Student: The target is a DUF1540 domain-containing protein from Eubacteriales, and the binder is a nanobody.

Target sequence: MESTSSAVTMCATVLRVCPCELCVCDHENCQQVLVHTDNACCFRVGQQVCIEFSGAMTRSCPPQITADCVRPVNCCC

Starting nanobody: EVQLVESGGGVVQPGGSLRLSCAASGFTFSDHFMYWYRQAAGIERELIASINSGGGANYVDSVKGRFTISRDNSENTMYLQMNSLRAEDTGLYYCARRVRIDGDIIIFKMYWGQGTLVTVSS

The predicted pose of the binder on its target:
Amino acid sequence: MESTSSAVTMCATVLRVCPCELCVCDHENCQQVLVHTDNACCFRVGQQVCIEFSGAMTRSCPPQITADCVRPVNCCC
Amino acid sequence: EVQLVESGGGVVQPGGSLRLSCAASGFTFSDHFMYWYRQAAGIERELIASINSGGGANYVDSVKGRFTISRDNSENTMYLQMNSLRAEDTGLYYCARRVRIDGDIIIFKMYWGQGTLVTVSS
């Protein structure tokens, strides 16, 4: 009943770093996703990250999300 | 009719251990990544561990080495073994899965259980 505005988690590996954007591989579905984030420069190609976002993803090619938070994790997904 | 039911929570002393269970139904459990989150009073839920369909696990730094996530796909059940518990581990523990909804845009949501309370107190 109660709807909580909970962040959705995407566990992913960074494929490319651009200004204010990360291209990542979503571990769960093996999909490339373009992630808009202010702190993109803090990450490196190959780094595993936990991305929190609203859950909304465009149908573009590649699909795009806007991150609320991106932090490094030790992921072996 | 997806259901996720957590159990195994309780009161333990610091340094103690608990094993949480998440019974899943209403979906093909073996096809999905599963997640454990926790929520301490006054803060938002935080991811603590995830497990892929083949059993590969991921942990946040604060629990790595102390918590072990596992799954039994034949029983549609995920587990979280929590060792070396600390007061900061107190909170509600939720199992979750990510759900994809296709419409004009794609919407992901986390689907949650009811939570099981873990209290670590001296």

Where is the site?

Tutor: It spans target strands and loops, including Val8, Thr9, Asp26 to Glu28, Phe53 to Arg59, and Cys75. Numbering is sequential along each chain, not by an antibody scheme. Nothing here is measured: both the structures and the effects on binding are a model's predictions.

Student: Each round alters the best design so far, the template. What comes of changing binder phenylalanine 108 to glutamine?

Tutor: This CDR3 ring lies against target Phe53, Gly55 and Met57, and its backbone hydrogen-bonds to Gly55. The variant is predicted to bind more weakly. No reliable pose emerges, but glutamine probably suits this nonpolar patch poorly.

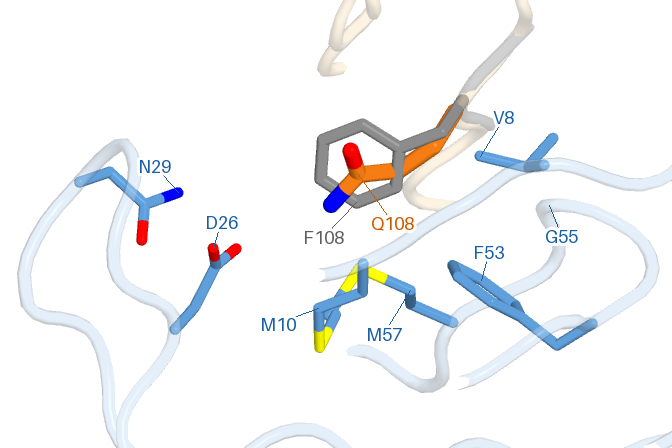
Phenylalanine 108 (gray) to glutamine (orange), with target residues including Phe53, Gly55 and Met57 in blue. In every panel, a dashed line is a polar contact in that particular model; only those that persist from model to model count as bonds in the text.

Student: What about phenylalanine 33 to serine with asparagine 58 to methionine?

Tutor: Phe33 in CDR1 touches target His27 and Glu28; Asn58 in CDR2 hydrogen-bonds to target Cys75's backbone. The pair is expected to help and becomes the template. Ser33 still touches Glu28, while Met58 reaches target Cys11, His27, Gln48 and Val73. Binder His32 gains a hydrogen bond to Glu28, and binder Tyr59 engages target Asn74 and Cys76. Broader packing may explain the gain, though neither change is isolated.

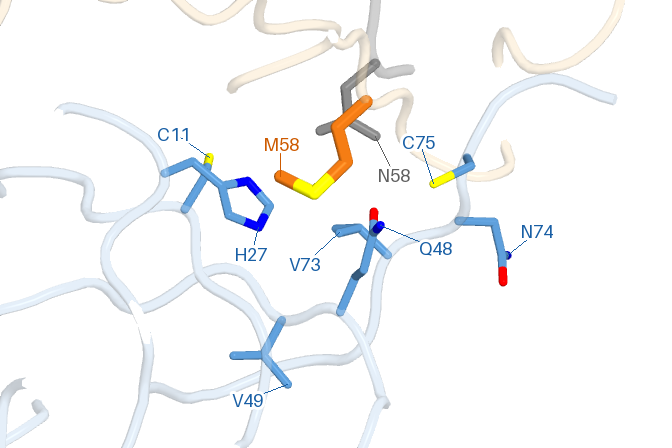
Asparagine 58 to methionine, near target Cys11, His27, Gln48 and Val73.

Student: And tyrosine 35 to phenylalanine with glycine 56 to serine?

Tutor: Tyr35 in CDR1 rests on target Thr9, while Gly56 in CDR2 has no steady partner. This design is predicted to bind more tightly, so both changes carry forward. Phe35 stays on Thr9 and Ser56 grazes target His27. Binder Asn52 gains a hydrogen bond to His27, and binder Arg98 a salt bridge to target Glu28, so the benefit may be indirect.

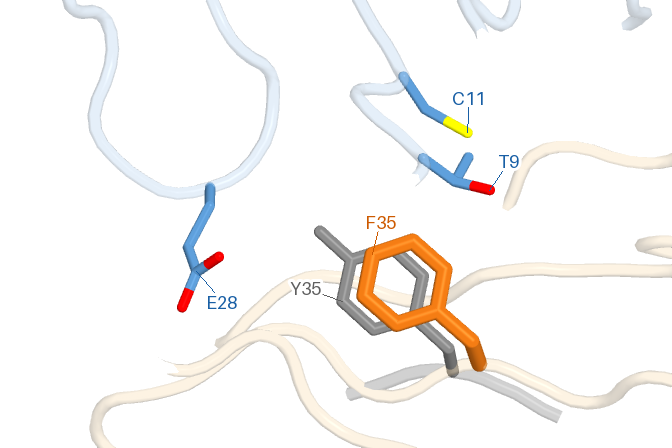
Tyrosine 35 to phenylalanine, near target Thr9, Cys11 and Glu28.

Student: How does phenylalanine 108 to arginine fare?

Tutor: Replacing the ring that covers target Phe53, Gly55 and Met57 is predicted to be highly damaging. There is no dependable pose; burying a charge there is plausibly costly.

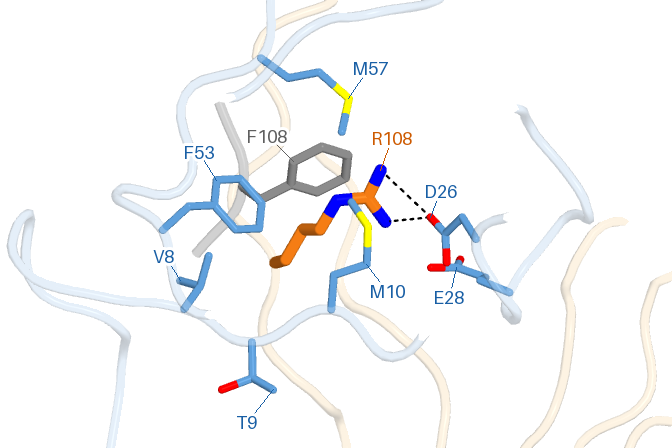
Phenylalanine 108 to arginine, near target Phe53 and Met57.

Student: And arginine 98 to histidine with lysine 109 to valine, in CDR3?

Tutor: Arg98 forms salt bridges with target Asp26 and Glu28 and touches Val8, which Lys109 only brushes. The pair is predicted to destabilize the complex greatly. His98 keeps Val8 and bonds to target Thr9's backbone, and Val109 remains peripheral. The salt bridges vanish, along with CDR1 contacts to Glu28 and Thr9, suggesting that this acidic patch needs a positive partner.

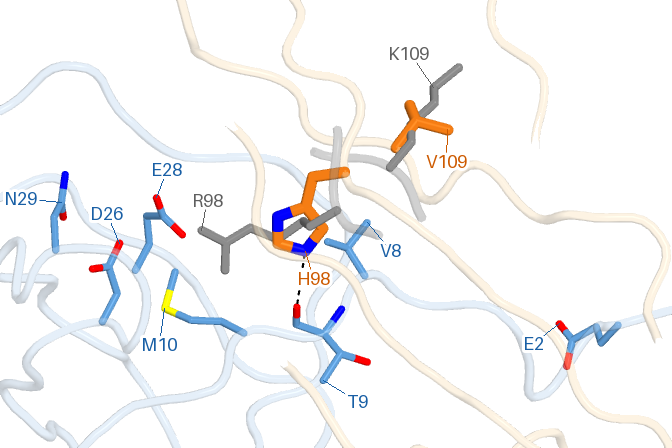
Arginine 98 to histidine and lysine 109 to valine, near target Val8, Asp26 and Glu28.

Student: What about phenylalanine 108 to tyrosine?

Tutor: The old ring again sits on target Phe53, Gly55 and Met57. The change is predicted to be tolerated, with no real gain, so the template stands. Tyrosine keeps those contacts and the backbone bond, presumably because it retains the six-membered aromatic ring.

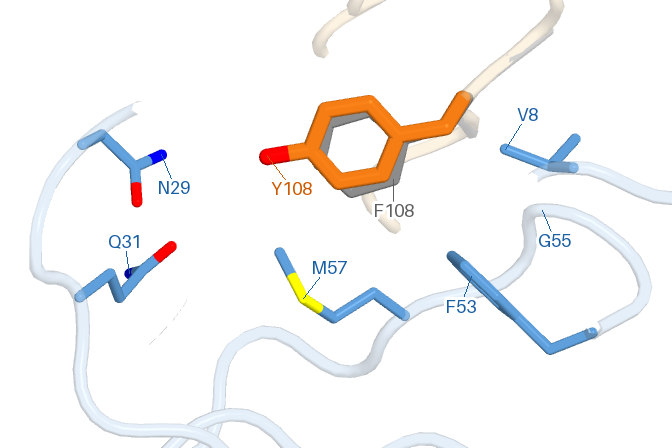
Phenylalanine 108 to tyrosine, near target Phe53, Gly55 and Met57.

Student: And isoleucine 106 to leucine with methionine 110 to tyrosine?

Tutor: In CDR3, Ile106 pairs backbones with target Met57 and leans on Met57 and Arg59; Met110 touches target Val8. The variant is predicted to bind far more weakly. Without a trustworthy pose, contacts cannot show which change is responsible.

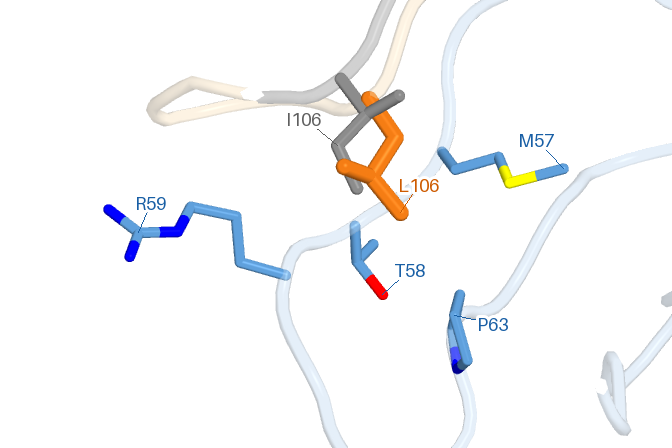
Isoleucine 106 to leucine, near target Met57 and Arg59.

Student: What does methionine 58 to leucine do?

Tutor: Met58 lies among target Cys11, His27, Gln48 and Val73. Leucine is predicted to be advantageous and enters the template. It trades Cys11 for target Cys75 and keeps the rest. A less flexible hydrophobic side chain may settle here more easily, although the contacts alone don't explain the gain.

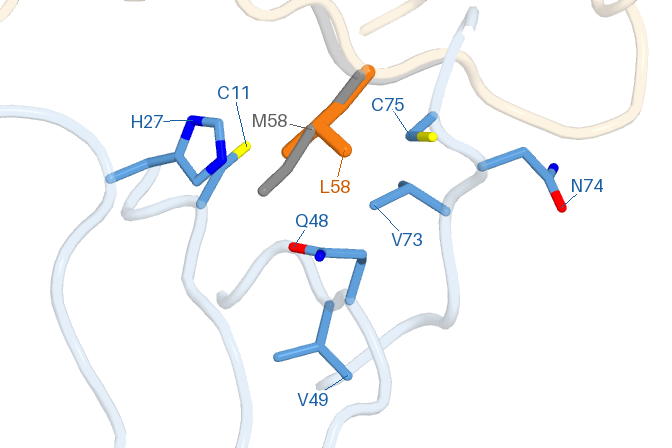
Methionine 58 to leucine, near target His27, Gln48, Val73 and Cys75.

Student: And serine 33 to lysine with glycine 103 to arginine?

Tutor: Ser33 touches target Glu28, and the backbone of Gly103 in CDR3 bonds to target Arg59. These changes are expected to hurt badly. No convincing pose results; lysine may be too long, or the new arginine may repel Arg59.

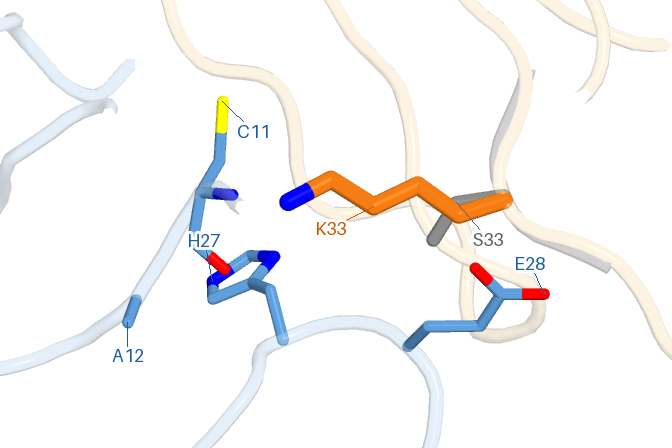
Serine 33 to lysine, overlaid on the earlier design's pose near target His27 and Glu28.

Student: What about tyrosine 59 to asparagine, in CDR2?

Tutor: Tyr59 hydrogen-bonds through its backbone to target Asn74 and touches Cys76. Predicted binding is essentially unchanged, and the template keeps tyrosine. Asn59 preserves these contacts, probably because the bonds do not depend on the ring.

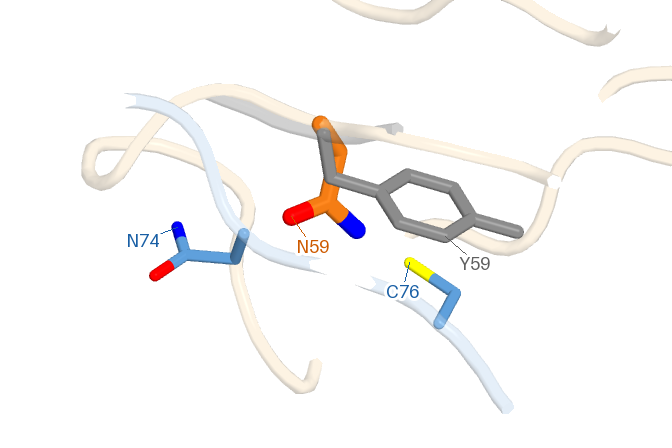
Tyrosine 59 to asparagine, near target Asn74 and Cys76.

Student: And alanine 57 to threonine with isoleucine 105 to valine?

Tutor: Ala57 in CDR2 skims target Asn74 to Cys76, and Ile105 in CDR3 skims target Ala56, Met57 and Arg59. The pair is predicted to destabilize the complex. Both positions remain marginal, with Val105 losing Ala56, so the contacts offer little explanation.

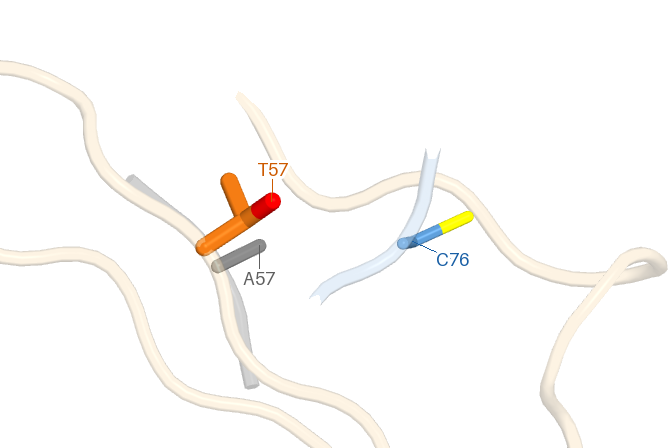
Alanine 57 to threonine, near target Cys76.

Student: What if a round changes asparagine 52 to tyrosine and phenylalanine 108 to histidine?

Tutor: Asn52 in CDR2 bonds to target His27's backbone, and Phe108 now covers target Val8 as well as its usual patch. The combination is expected to hurt. Tyr52 bonds to target His27 and Gln48, but His108 loses Val8, and binder Arg98 loses its bridge to target Glu28. Those losses may outweigh the new bonds.

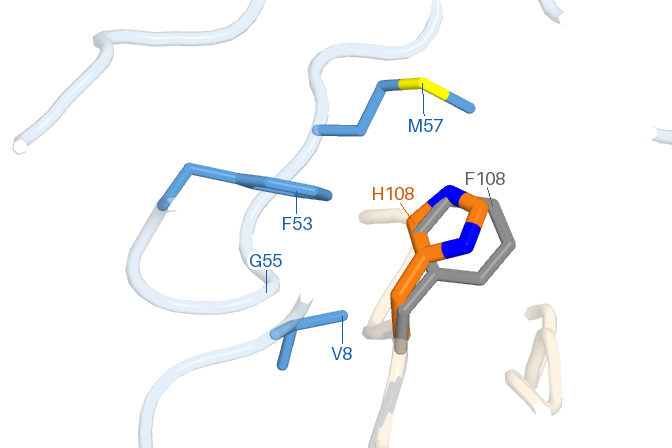
Phenylalanine 108 to histidine, near target Val8, Phe53, Gly55 and Met57.

Student: And isoleucine 106 to aspartate with methionine 110 to leucine?

Tutor: Ile106 rests on target Met57 and Arg59, and Met110 on target Val8. This is predicted to be severely damaging. Asp106 forms a salt bridge with Arg59, but binder Asp102 and Gly103 lose their hold on it, and Leu110 scarcely reaches Val8. The new bridge seems merely to replace an old one while packing thins.

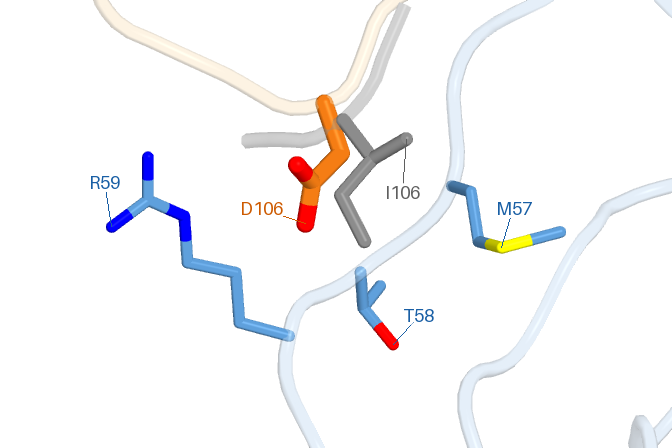
Isoleucine 106 to aspartate, near target Met57 and Arg59.

Student: How about phenylalanine 35 to proline with arginine 100 to leucine?

Tutor: Phe35 touches target Thr9, while Arg100 in CDR3 sits near the like charge of target Arg59. The design is predicted to bind much more weakly. Leu100 brushes target Met57, and Pro35 has no lasting contact. Losing the ring, or distorting the backbone with proline, may outweigh any relief from repulsion.

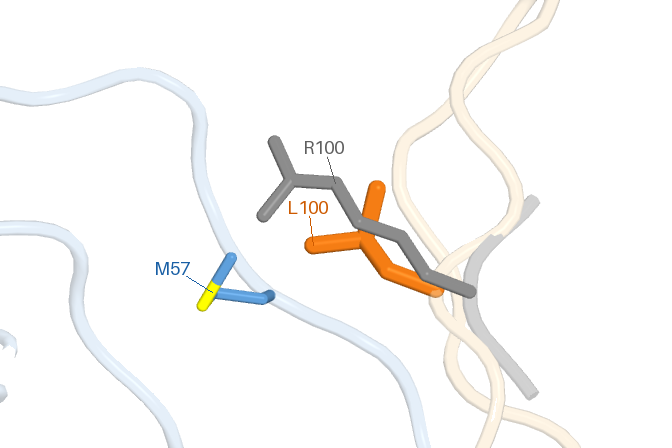
Arginine 100 to leucine, near target Met57.

Student: And phenylalanine 35 to serine with asparagine 52 to tyrosine?

Tutor: The old residues meet target Thr9 and His27, respectively. The pair is predicted to destabilize the complex strongly. Tyr52 bonds to His27 and lies against it, but Ser35 leaves Thr9, and binder Leu47 and Leu58 lose target Cys50 and His27. Serine may leave a gap, or tyrosine may displace its neighbours.

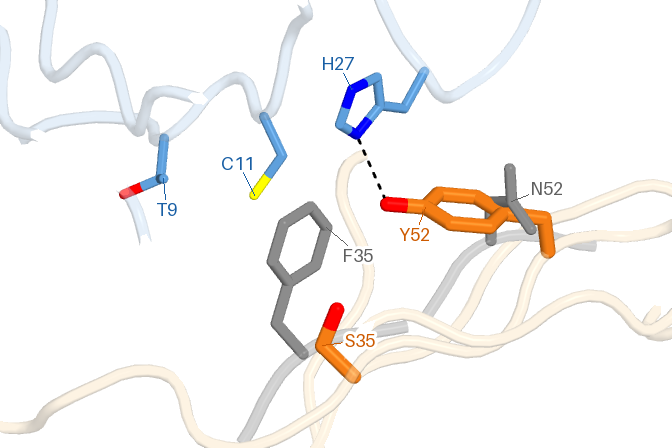
Asparagine 52 to tyrosine and phenylalanine 35 to serine, near target Thr9, Cys11 and His27.

Student: What about serine 33 to tyrosine with glycine 103 to threonine?

Tutor: Ser33 meets target Glu28, and Gly103 bonds to target Arg59. This round is expected to hurt considerably. Thr103 keeps that bond and Tyr33 adds target Cys11 and His27, yet binder His32 loses Glu28 and binder Leu58 loses target Gln48. The larger ring may crowd the interface.

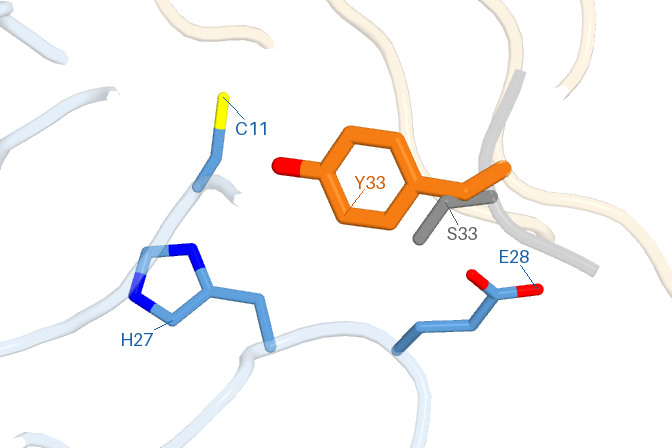
Serine 33 to tyrosine, near target Cys11, His27 and Glu28.

Student: And serine 33 to threonine with phenylalanine 35 to tyrosine?

Tutor: These positions touch target Glu28 and Thr9, respectively. The variant is predicted to bind more weakly. Thr33 hydrogen-bonds to Glu28 and Tyr35 keeps Thr9, but binder Arg98 loses its bridge to Glu28, perhaps a poor exchange.

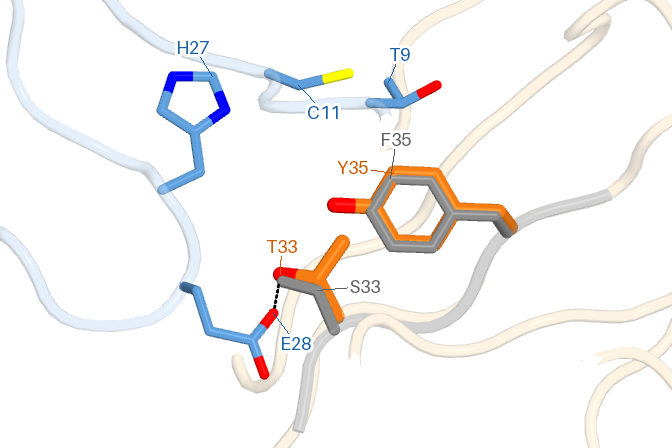
Phenylalanine 35 to tyrosine and serine 33 to threonine, near target Thr9 and Glu28.

Student: What does methionine 110 to valine do alone?

Tutor: Met110 lies against target Val8. The change is predicted to be very damaging. Valine still touches Val8, but binder His32, Phe35 and Val60 lose target Glu28, Thr9 and Arg71, respectively. Methionine's long, unbranched shape may help seat the whole binder.

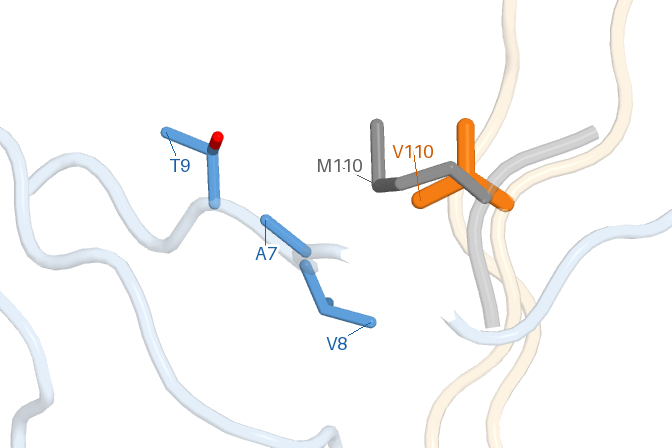
Methionine 110 to valine, near target Ala7, Val8 and Thr9.

Student: And serine 33 to phenylalanine with leucine 58 to asparagine?

Tutor: Ser33 touches target Glu28, and Leu58 covers target His27, Gln48, Val73 and Cys75. Restoring the starting residues is expected to hurt greatly. No reliable pose is available, but the outcome agrees with the earlier gain from replacing them together.

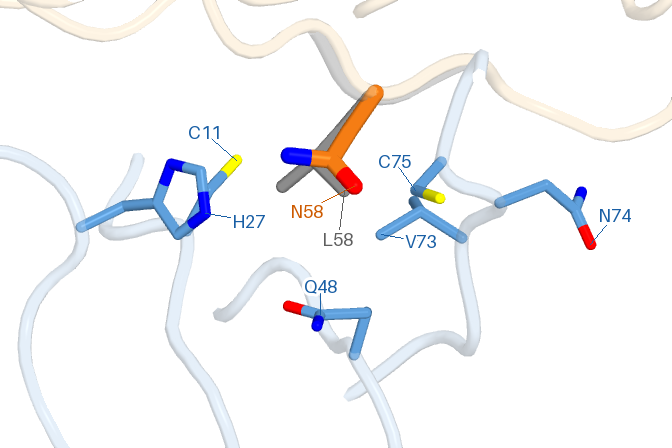
Leucine 58 to asparagine, overlaid on the earlier design's pose near target His27, Gln48, Val73 and Cys75.

Student: Which design comes out best overall?

Tutor: The one carrying Ser33, Phe35, Ser56 and Leu58. It is predicted to bind far more tightly than the start, with moderate confidence in its modelled interface.

Its sequence: EVQLVESGGGVVQPGGSLRLSCAASGFTFSDHSMFWYRQAAGIERELIASINSGGSALYVDSVKGRFTISRDNSENTMYLQMNSLRAEDTGLYYCARRVRIDGDIIIFKMYWGQGTLVTVSS

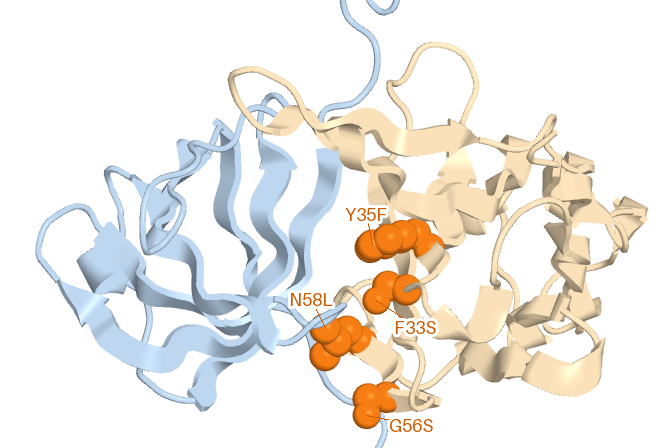
The whole final complex, with the target pale blue, the binder pale orange and side chains that differ from the start as orange spheres.

Student: So what does this target want from a binder?

Tutor: In CDR3, the predictions favor phenylalanine or tyrosine at 108 against target Phe53 and Met57, and methionine at 110 against target Val8. In CDR2, they favor leucine at 58 near target His27 and Val73, while position 59 bonds through its backbone and also accepts asparagine.

Paired changes give less certain support to binder Arg98 beside target Asp26 and Glu28, a small serine at 33, phenylalanine at 35 on target Thr9, and isoleucine at 106, with binder Asp102 and Gly103 holding target Arg59.

The predictions argue against glutamine or arginine at 108, valine at 110, and probably bulk at 33 or loss of the ring at 35. They also discourage adding hydrogen bonds or salt bridges at the expense of existing packing and charge pairs.